# Side-chain swaps in an antibody Fv against an XRE family regulator

The target is an XRE family transcriptional regulator from Nostocaceae, possibly a single domain of it. The site combines an N-terminal strand, the largely hydrophobic C-terminal helix and neighbouring helices bearing charged side chains.

Target sequence: MSNKHLLKVKRIHPKEFKLKHGLSVSEIHELSDYPPETLKHWLADEHSSRYQQPKESVLNHFGLLDLYLSAF

Starting Fv: VH: QVQLQQSGAEVKKPGESLKISCKGSGYTSTYEGFGWVRQMPGKGLEWMGIIFPRSSFIRYSPSFQGQVTISADKSISTAYMQWSSLKASDTAMYYCARGGFSISGGDDGTVTFGEHIWGQGTMVTVSS VL: DIQMTQSPSTLSASVGDRVTITCRASQSDSYGVAWYQQKPGKAPKLLIYQASKLASGVPSRFSGSESGTEFTLTISSLQPDDFATYYCQQEENKPTTFGQGTKLEIK

Co-folded model of the target and the binder:
């Protein structure tokens, strides 16, 4: 029988994820499958007209990716 | 059941090249990486690096950057570690390990996080 | 990089004893550490992940806890099978780091 485990998973903005892991936009694209252009909108300066705020599901997705990259 | 099967023990001379392998079997997540750990005789565990085969993303420990090459072939779920010129100080046990989460093969299909699966190890002996 | 300082290096104990092994992280580890057991000639076995969660198939006499940057592994009543070397591992940042190990020996 399987065990159910409640794991600690963070919500992480793509900017924080990029900075924490020292990743390029291309590397984040390959890890996340988000298009580079979409990533660039999330990574733009918050005061730029190019900036788009990520939806909560995106923050959760990057939280899961952080857990994967942090685990072992 | 997810398992990691490593290639067999190696006895080599200084200066020779070597490529060892770690093959994953069973059901695995696309986000999981293959990590490598060295254990020198009588010593502790040293993390060497990791590869995520889906993205081909590789991260090395600074101590091992430029000393070994980590690679993978995702079509056969296999990771590799390669030396171009072995030294006697490379004598050690080399483990591969996989972290992250996976779907259990159990009857209720639950997701199991934090499970770390280790290969059995590859002993590499380098001596004149 | 996060340094893990594990203590003691060697611990002598008898069957039935309660033993505690400690790791201190040089900075915060919000995921918590993993704990491993290793016997000679074998791969490490995961005991505890995220500081306190028991891995599948691990006996309940093993437990983990955290306080600040200090992490502990406790065996409530030592069994003959528990004589081994134990390692902690931080998984907050790469490069991940292991403690130097604690050899638990029969007294």
């Amino acid at each position: 029988m399987s065990n159910k485990h409640l794991l600690k998973v963070k919500r992480i903005h793509p900017k924080e994820f990029k900075l924490k892991h020292g990743l390029s936009v291309s590397e984040i694209h390959e890890l996340s499958d988000y298009p580079p252009e979409t990533l660039k909108h999330w990574l733009a300066d918050e005061h730029s007209s190019r900036y788009q705020q990520p939806k909560e599901s995106v923050l959760n997705h990057f939280g899961l990716l952080d857990l994967y990259l942090s685990a072992f | 059941q997810v398992q990691l099967q490593q290639s067999g023990a190696e006895v080599k001379k200084p200066g020779e090249s070597l490529k060892i392998s770690c093959k994953g079997s069973g059901y695995t997540s696309t986000y999981e990486g293959f990590g490598w750990v060295r254990q020198m005789p009588g010593k502790g565990l040293e993390w060497m690096g990791i590869i995520f085969p889906r993205s081909s993303f590789i991260r090395y420990s600074p101590s091992f950057q430029g000393q070994v090459t980590i690679s993978a072939d995702k079509s056969i779920s296999t990771a590799y570690m390669q030396w171009s010129s072995l030294k006697a100080s490379d004598t050690a046990m080399y483990y591969c390990a996989r972290g992250g989460f996976s779907i259990s093969g159990g009857d209720d299909g639950t997701v199991t996080f934090g499970e770390h699966i280790w290969g059995q190890g590859t002993m590499v002996t380098v001596s004149s | 990089d996060i340094q893990m300082t594990q203590s003691p290096s060697t611990l002598s104990a008898s069957v039935g004893d309660r033993v505690t092994i400690t790791c201190r992280a040089s900075q915060s580890d919000s995921y918590g550490v993993a704990w491993y057991q290793q016997k000679p000639g074998k791969a490490p076995k995961l005991l505890i992940y995220q500081a306190s969660k028991l891995a599948s198939g691990v006996p309940s006499r093993f437990s983990g806890s955290e306080s600040g940057t200090e992490f502990t592994l406790t065996i409530s009543s030592l069994q003959p099978d528990d004589f081994a070397t134990y390692y902690c591992q931080q998984e907050e940042n790469k490069p991940t780091t292991f403690g130097q190990g604690t050899k638990l020996e029969i007294k």

Every structure here is predicted and every outcome computed from those models; nothing is measured. Binder residues are marked heavy or light and numbered sequentially along each chain, and unmarked residues are the target's. Each round modifies the incumbent, the best design so far.

1. The first round pairs heavy F52Y and heavy S55R in CDR-H2, where the phenylalanine rests on L69 and the serine on E30 and L31. Swapping these in is predicted to give a stronger binder, which becomes the incumbent. The tyrosine covers both Y68 and L69, while the arginine hydrogen-bonds to the E30 backbone and takes over the D33 salt bridge from heavy R54. Either swap could account for the gain.

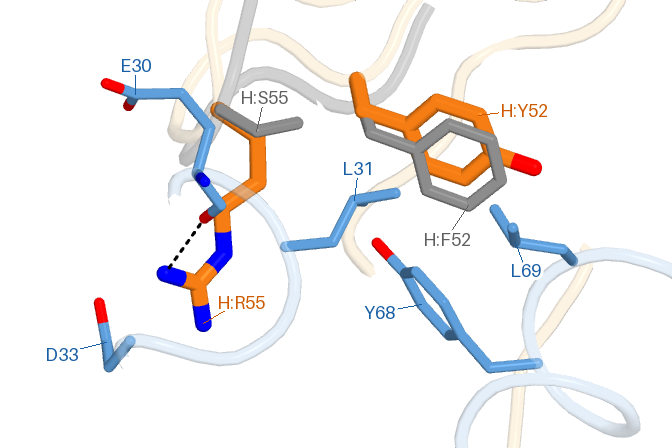
Heavy F52Y and S55R beside E30, L31, D33, Y68 and L69, with old side chains gray, new ones orange and target residues blue. Dashes in these pictures mark polar contacts in a single prediction; the text goes by what most predictions agree on, which may be fewer bonds.

2. Heavy Y52N replaces the ring lying on Y68 and L69, and light G32I enlarges a CDR-L1 glycine that grazes K8. Incorporating both is predicted to reduce affinity sharply. The variant has no reliable pose, so lost aromatic packing and crowding at the former glycine are only guesses.

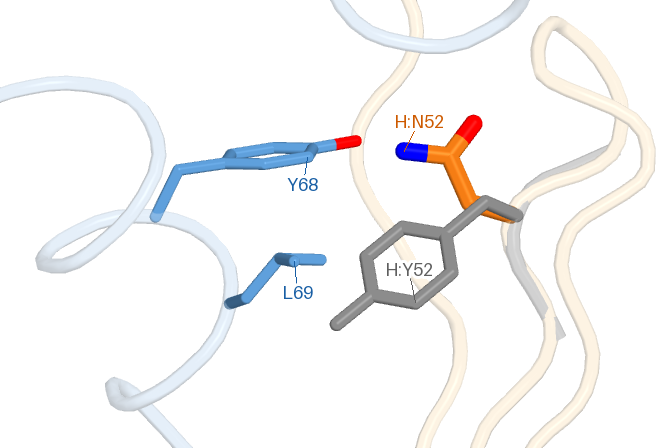
Heavy Y52N laid onto the earlier pose, with Y68 and L69.

3. Light S30R changes a CDR-L1 serine hydrogen-bonded to K10, and light S56A a CDR-L2 serine with no lasting contact. Once these are made, the modelled grip is looser than the incumbent's. The alanine only brushes M1 and N3. The arginine pairs with E16 but sits near K10 and K20, where repulsion probably outweighs that salt bridge.

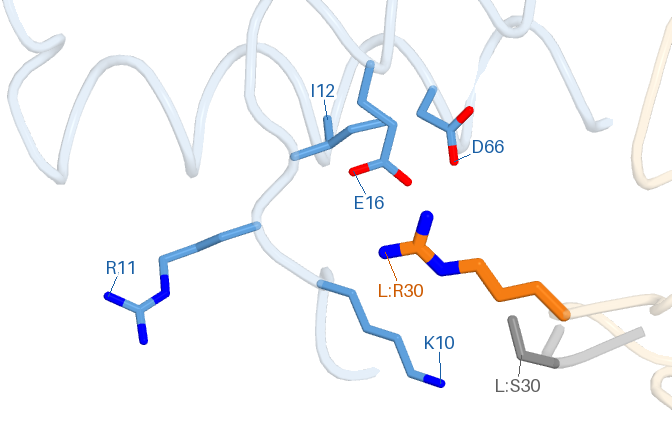
Light S30R with K10, R11, I12, E16 and D66.

4. Light S30F replaces the same K10 partner, while light E92V replaces a CDR-L3 glutamate that salt-bridges K10 and K20 and bonds through its backbone to K20 and S70. The resulting binder is predicted to be far looser. No pose is trustworthy enough to interpret, though hydrophobic side chains would plausibly leave both lysines short of polar partners.

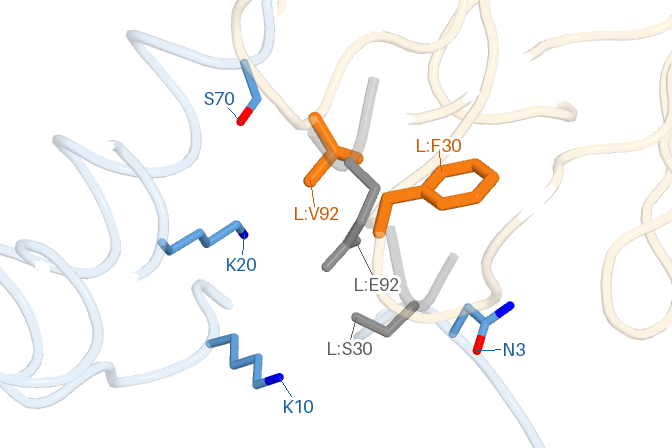
Light E92V and S30F with N3, K10, K20 and S70.

5. Light Q50E alters a CDR-L2 glutamine that lies against L7 and K8 and hydrogen-bonds to the K8 backbone. Against the incumbent, the variant ranks lower for predicted binding. The glutamate makes no persistent contact, and the pose shifts. Although similar in shape, a carboxylate cannot donate a hydrogen bond as the amide does, which probably costs it the strand.

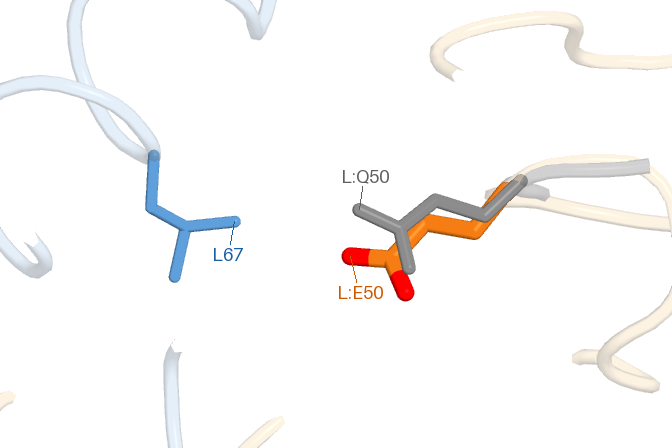
Light Q50E near L67, with the old binder laid onto the new pose.

6. Heavy P53T changes a CDR-H2 proline without a regular partner, and light E91K reverses the charge of a CDR-L3 residue bonded to the F72 backbone. The prediction versus the incumbent is stronger, and both carry forward. The threonine merely grazes Y68, and the lysine S70 and F72, but heavy R54 now packs against Y68 and bonds to it through its backbone. Removing proline may free the loop, or lysine may better suit the terminal carboxylate of F72; the pair cannot separate these.

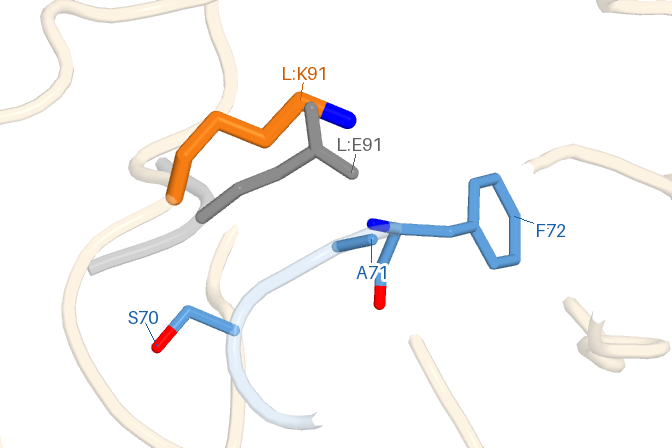
Light E91K with S70, A71 and F72.

7. Heavy R55N replaces the arginine engaging E30 and D33. Light Y31T replaces a CDR-L1 tyrosine that nestles among K10, D66, L67 and S70, hydrogen-bonding to D66 and the L67 backbone. Swapping these in leaves a much weaker predicted binder. Asparagine keeps the E30 backbone bond but not the salt bridge, threonine falls out of contact, and light S30 and Q50 lose their bonds to K8. The tyrosine may be bracing this whole patch.

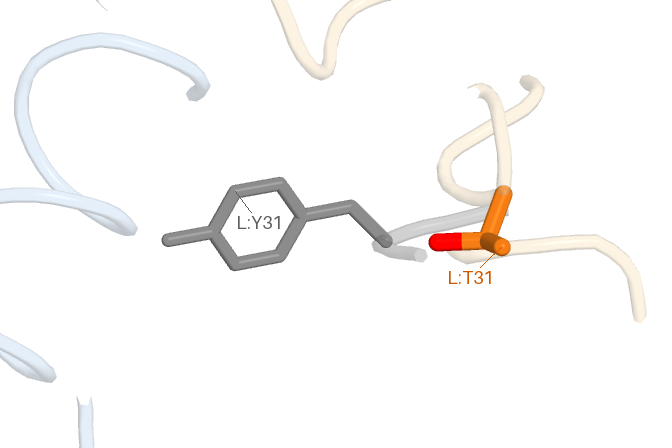
Light Y31T, with the old binder laid onto the new pose.

8. Heavy Y52H changes the tyrosine on Y68 and L69, by now also bonded to the L69 backbone, and light Y49F changes a framework tyrosine on L7. Incorporating them is expected to reduce affinity. Both new rings keep their packing partners, but histidine lacks the backbone bond, a plausible though unisolated cause.

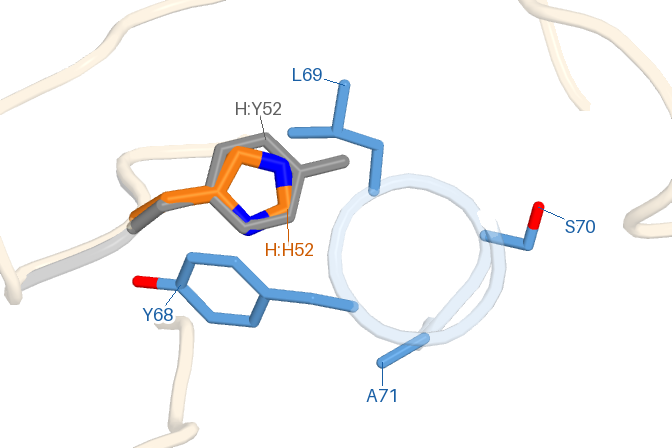
Heavy Y52H with Y68, L69, S70 and A71.

9. Light Y31I replaces the tyrosine bonded to D66 and L67, and light K94R a CDR-L3 lysine bonded to the L69 backbone. With both made, the predicted grip loosens. Arginine keeps its bond and adds the F72 backbone, whereas isoleucine only skims K20, D66 and S70, and light S30 and E92 lose their bonds to K10. The missing tyrosine seems the likelier cause.

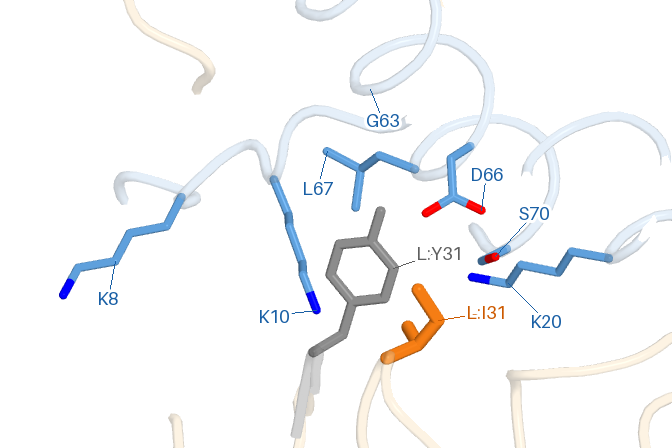
Light Y31I with K10, K20, D66, L67 and S70.

10. Heavy E32D shortens a CDR-H1 residue whose backbone bonds to Y68, and light Y31E replaces the tyrosine against D66 and L67. The result is computed to be a far looser binder. Aspartate preserves the backbone bond, but glutamate scarcely reaches K10, and heavy F113 lets go of H5. An acid offers no ring for packing and is probably repelled by D66.

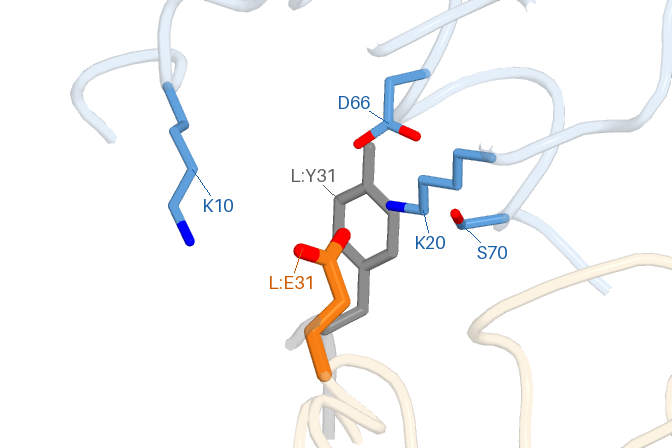
Light Y31E with K10, K20, D66 and S70, the old binder laid onto the new pose.

11. Heavy R55N again replaces the partner of E30 and D33, now with light K94I at the lysine bonded to L69. Set against the incumbent, this variant ranks lower in predicted binding. Asparagine retains the E30 bond and isoleucine leans on L69, but the D33 salt bridge and the lysine's hydrogen bond are gone. Packing apparently does not compensate.

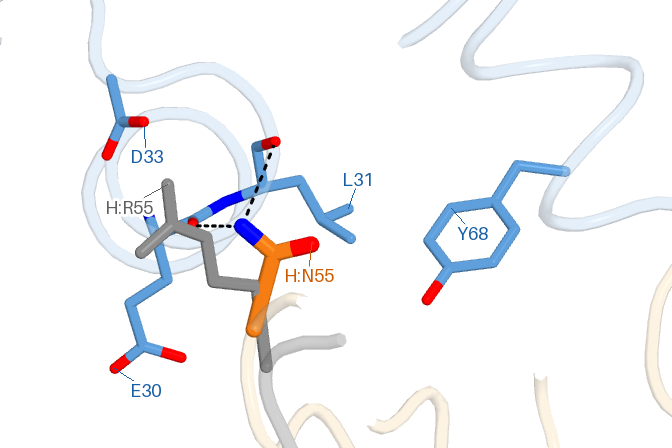
Heavy R55N with E30, L31, D33 and Y68.

12. Heavy V111G changes a CDR-H3 valine that pairs backbone to backbone with L7 and contacts L7 and V9; light S52M changes a CDR-L2 serine with no steady partner. Swapping these in is predicted to weaken binding greatly. Methionine finds no partner either, and glycine only brushes the target. Valine favours an extended backbone, so glycine likely sacrifices both packing and strand geometry.

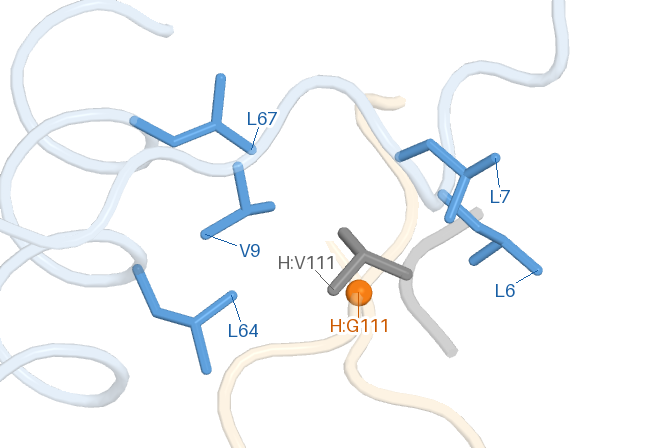
Heavy V111G with L6, L7, V9, L64 and L67.

13. Heavy Y52D replaces the tyrosine on Y68 and L69, and light Q50M the glutamine on L7 and K8. Incorporating both lowers modelled affinity. Aspartate hydrogen-bonds to Y68 but gives up L69, and heavy E32 and R54 lose their Y68 bonds. Methionine keeps L7 without the K8 backbone bond. Either loss could be responsible.

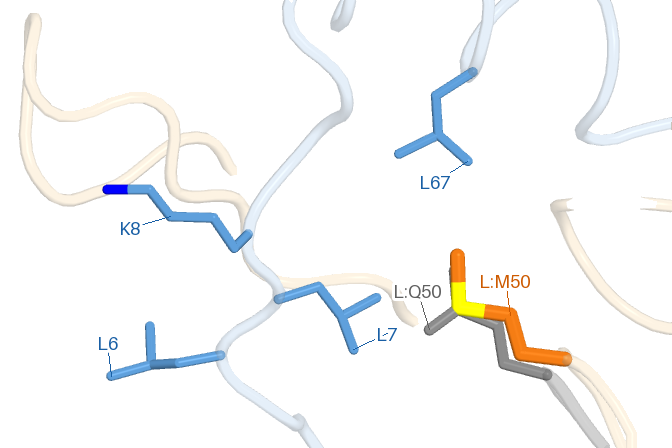
Light Q50M with L6, L7, K8 and L67.

14. Heavy T112R lengthens a CDR-H3 threonine in glancing contact with H5, L6 and L7. Once it is made, the binder is predicted to grip more tightly, and the swap is kept. Arginine lies against L6, while the backbones of heavy D108 and G109 gain hydrogen bonds to K8 and V9, respectively. Some L7 packing is lost and no salt bridge appears, so the benefit probably comes from the long side chain's packing and more extensive strand pairing.

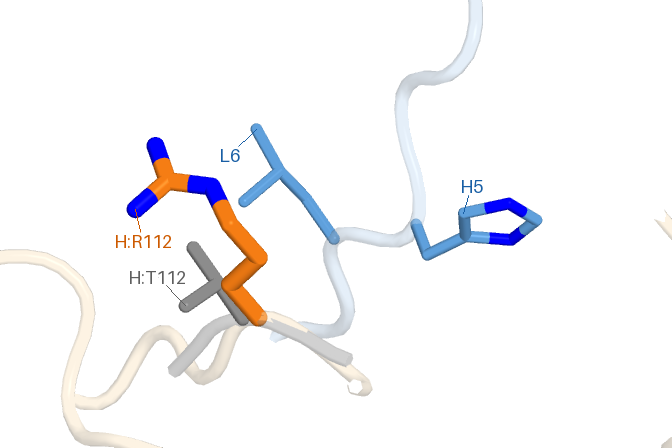
Heavy T112R with H5 and L6.

15. Heavy F101L changes a CDR-H3 ring now touching L64, L67, Y68 and F72. Light K91T changes the lysine, now settled against A71 and F72 and bonded to the A71 backbone. The resulting binder is predicted to be looser. Leucine keeps only L67 and Y68, and threonine just grazes S70 and A71, suggesting that both are too small to cover the helix end.

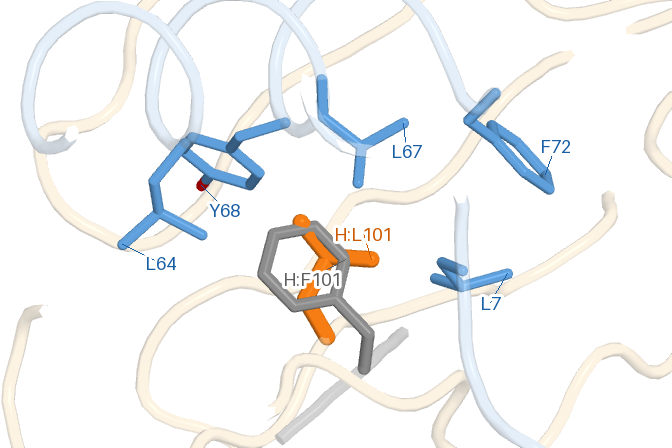
Heavy F101L with L7, L64, L67, Y68 and F72.

16. Heavy Y52I alone replaces the tyrosine that covers Y68 and L69 and bonds to the L69 backbone. Compared with the incumbent, it ranks far lower for predicted binding. Isoleucine retains only Y68, heavy R54 loses its hold on Y68, and heavy R55 loses its E30 bond. The tyrosine's reach and hydroxyl probably help seat CDR-H2, consistent with the setbacks in pairs containing asparagine, histidine or aspartate here.

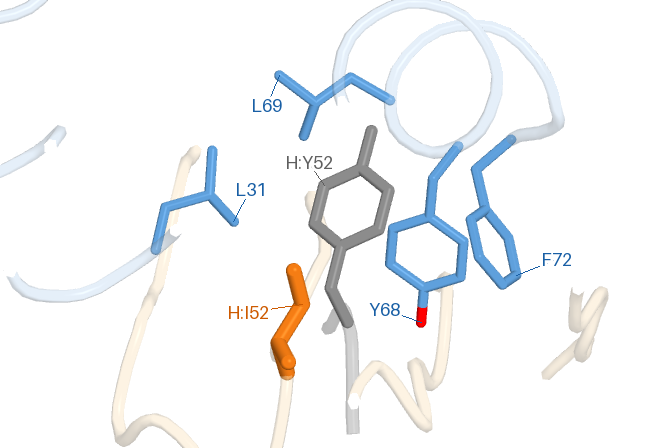
Heavy Y52I with L31, Y68, L69 and F72.

17. Light T96R replaces a CDR-L3 threonine with no consistent target contact. Versus the incumbent, predicted binding is weaker. Arginine bonds to the backbones of L69, S70 and F72, yet heavy F101 loses L64, light Y31 its L67 packing and light Y49 its H5 bond. The new bonds may pull the interface out of register, though the contacts alone do not settle it.

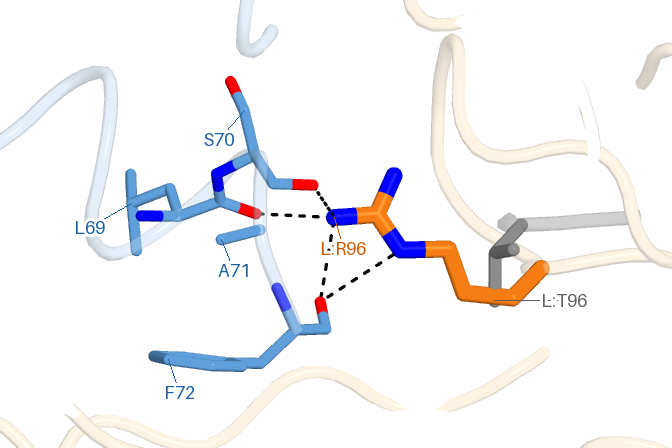
Light T96R with L69, S70, A71 and F72.

18. Heavy F57V changes a CDR-H2 ring seated among L23, E27, L31 and L69, and light N93S a CDR-L3 asparagine skimming K20. Swapping these in leaves a far weaker binder in the prediction. Valine reaches only L31, serine has no lasting contact, and CDR-H3 loses its bonds to K8 and V9. Underfilling the leucine patch is the likelier cause, although neither swap is tested alone.

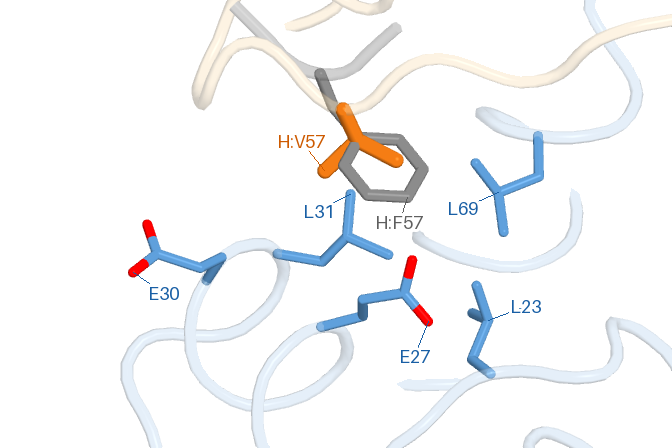
Heavy F57V with L23, E27, E30, L31 and L69.

The best design is the incumbent from round 14, carrying heavy F52Y, P53T, S55R and T112R with light E91K. Its predicted binding is far better than that of the starting Fv, and its interface is modelled with moderate confidence.

Final Fv: VH: QVQLQQSGAEVKKPGESLKISCKGSGYTSTYEGFGWVRQMPGKGLEWMGIIYTRRSFIRYSPSFQGQVTISADKSISTAYMQWSSLKASDTAMYYCARGGFSISGGDDGTVRFGEHIWGQGTMVTVSS VL: DIQMTQSPSTLSASVGDRVTITCRASQSDSYGVAWYQQKPGKAPKLLIYQASKLASGVPSRFSGSESGTEFTLTISSLQPDDFATYYCQQKENKPTTFGQGTKLEIK

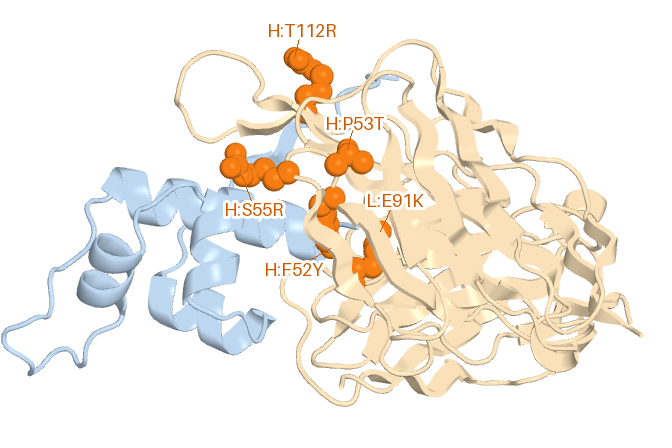
The final complex, with the target pale blue, the binder pale orange and side chains changed from the start as orange spheres.

The predictions favour aromatic side chains around the target's C-terminal helix: tyrosine at heavy 52 for Y68 and L69, tyrosine at light 31 for D66 and L67, and phenylalanines at heavy 57 and 101 for the leucine-rich surfaces. Of these, only heavy 52 is tested alone. Along the N-terminal strand they favour backbone pairing with CDR-H3, supported by valine at heavy 111 and arginine at heavy 112, and they prefer glutamine to glutamate at light 50.

Around the rim they favour matched charges: arginine at heavy 55 for D33, glutamate at light 92 for K20, and lysines at light 91 and 94 near the target's C-terminus, with a small polar residue at light 30 beside K10. They argue against shrinking the aromatics, putting glycine at heavy 111, placing positive charge near K10 and K20 or an acid near D66, and adding hydrogen bonds at the expense of established packing.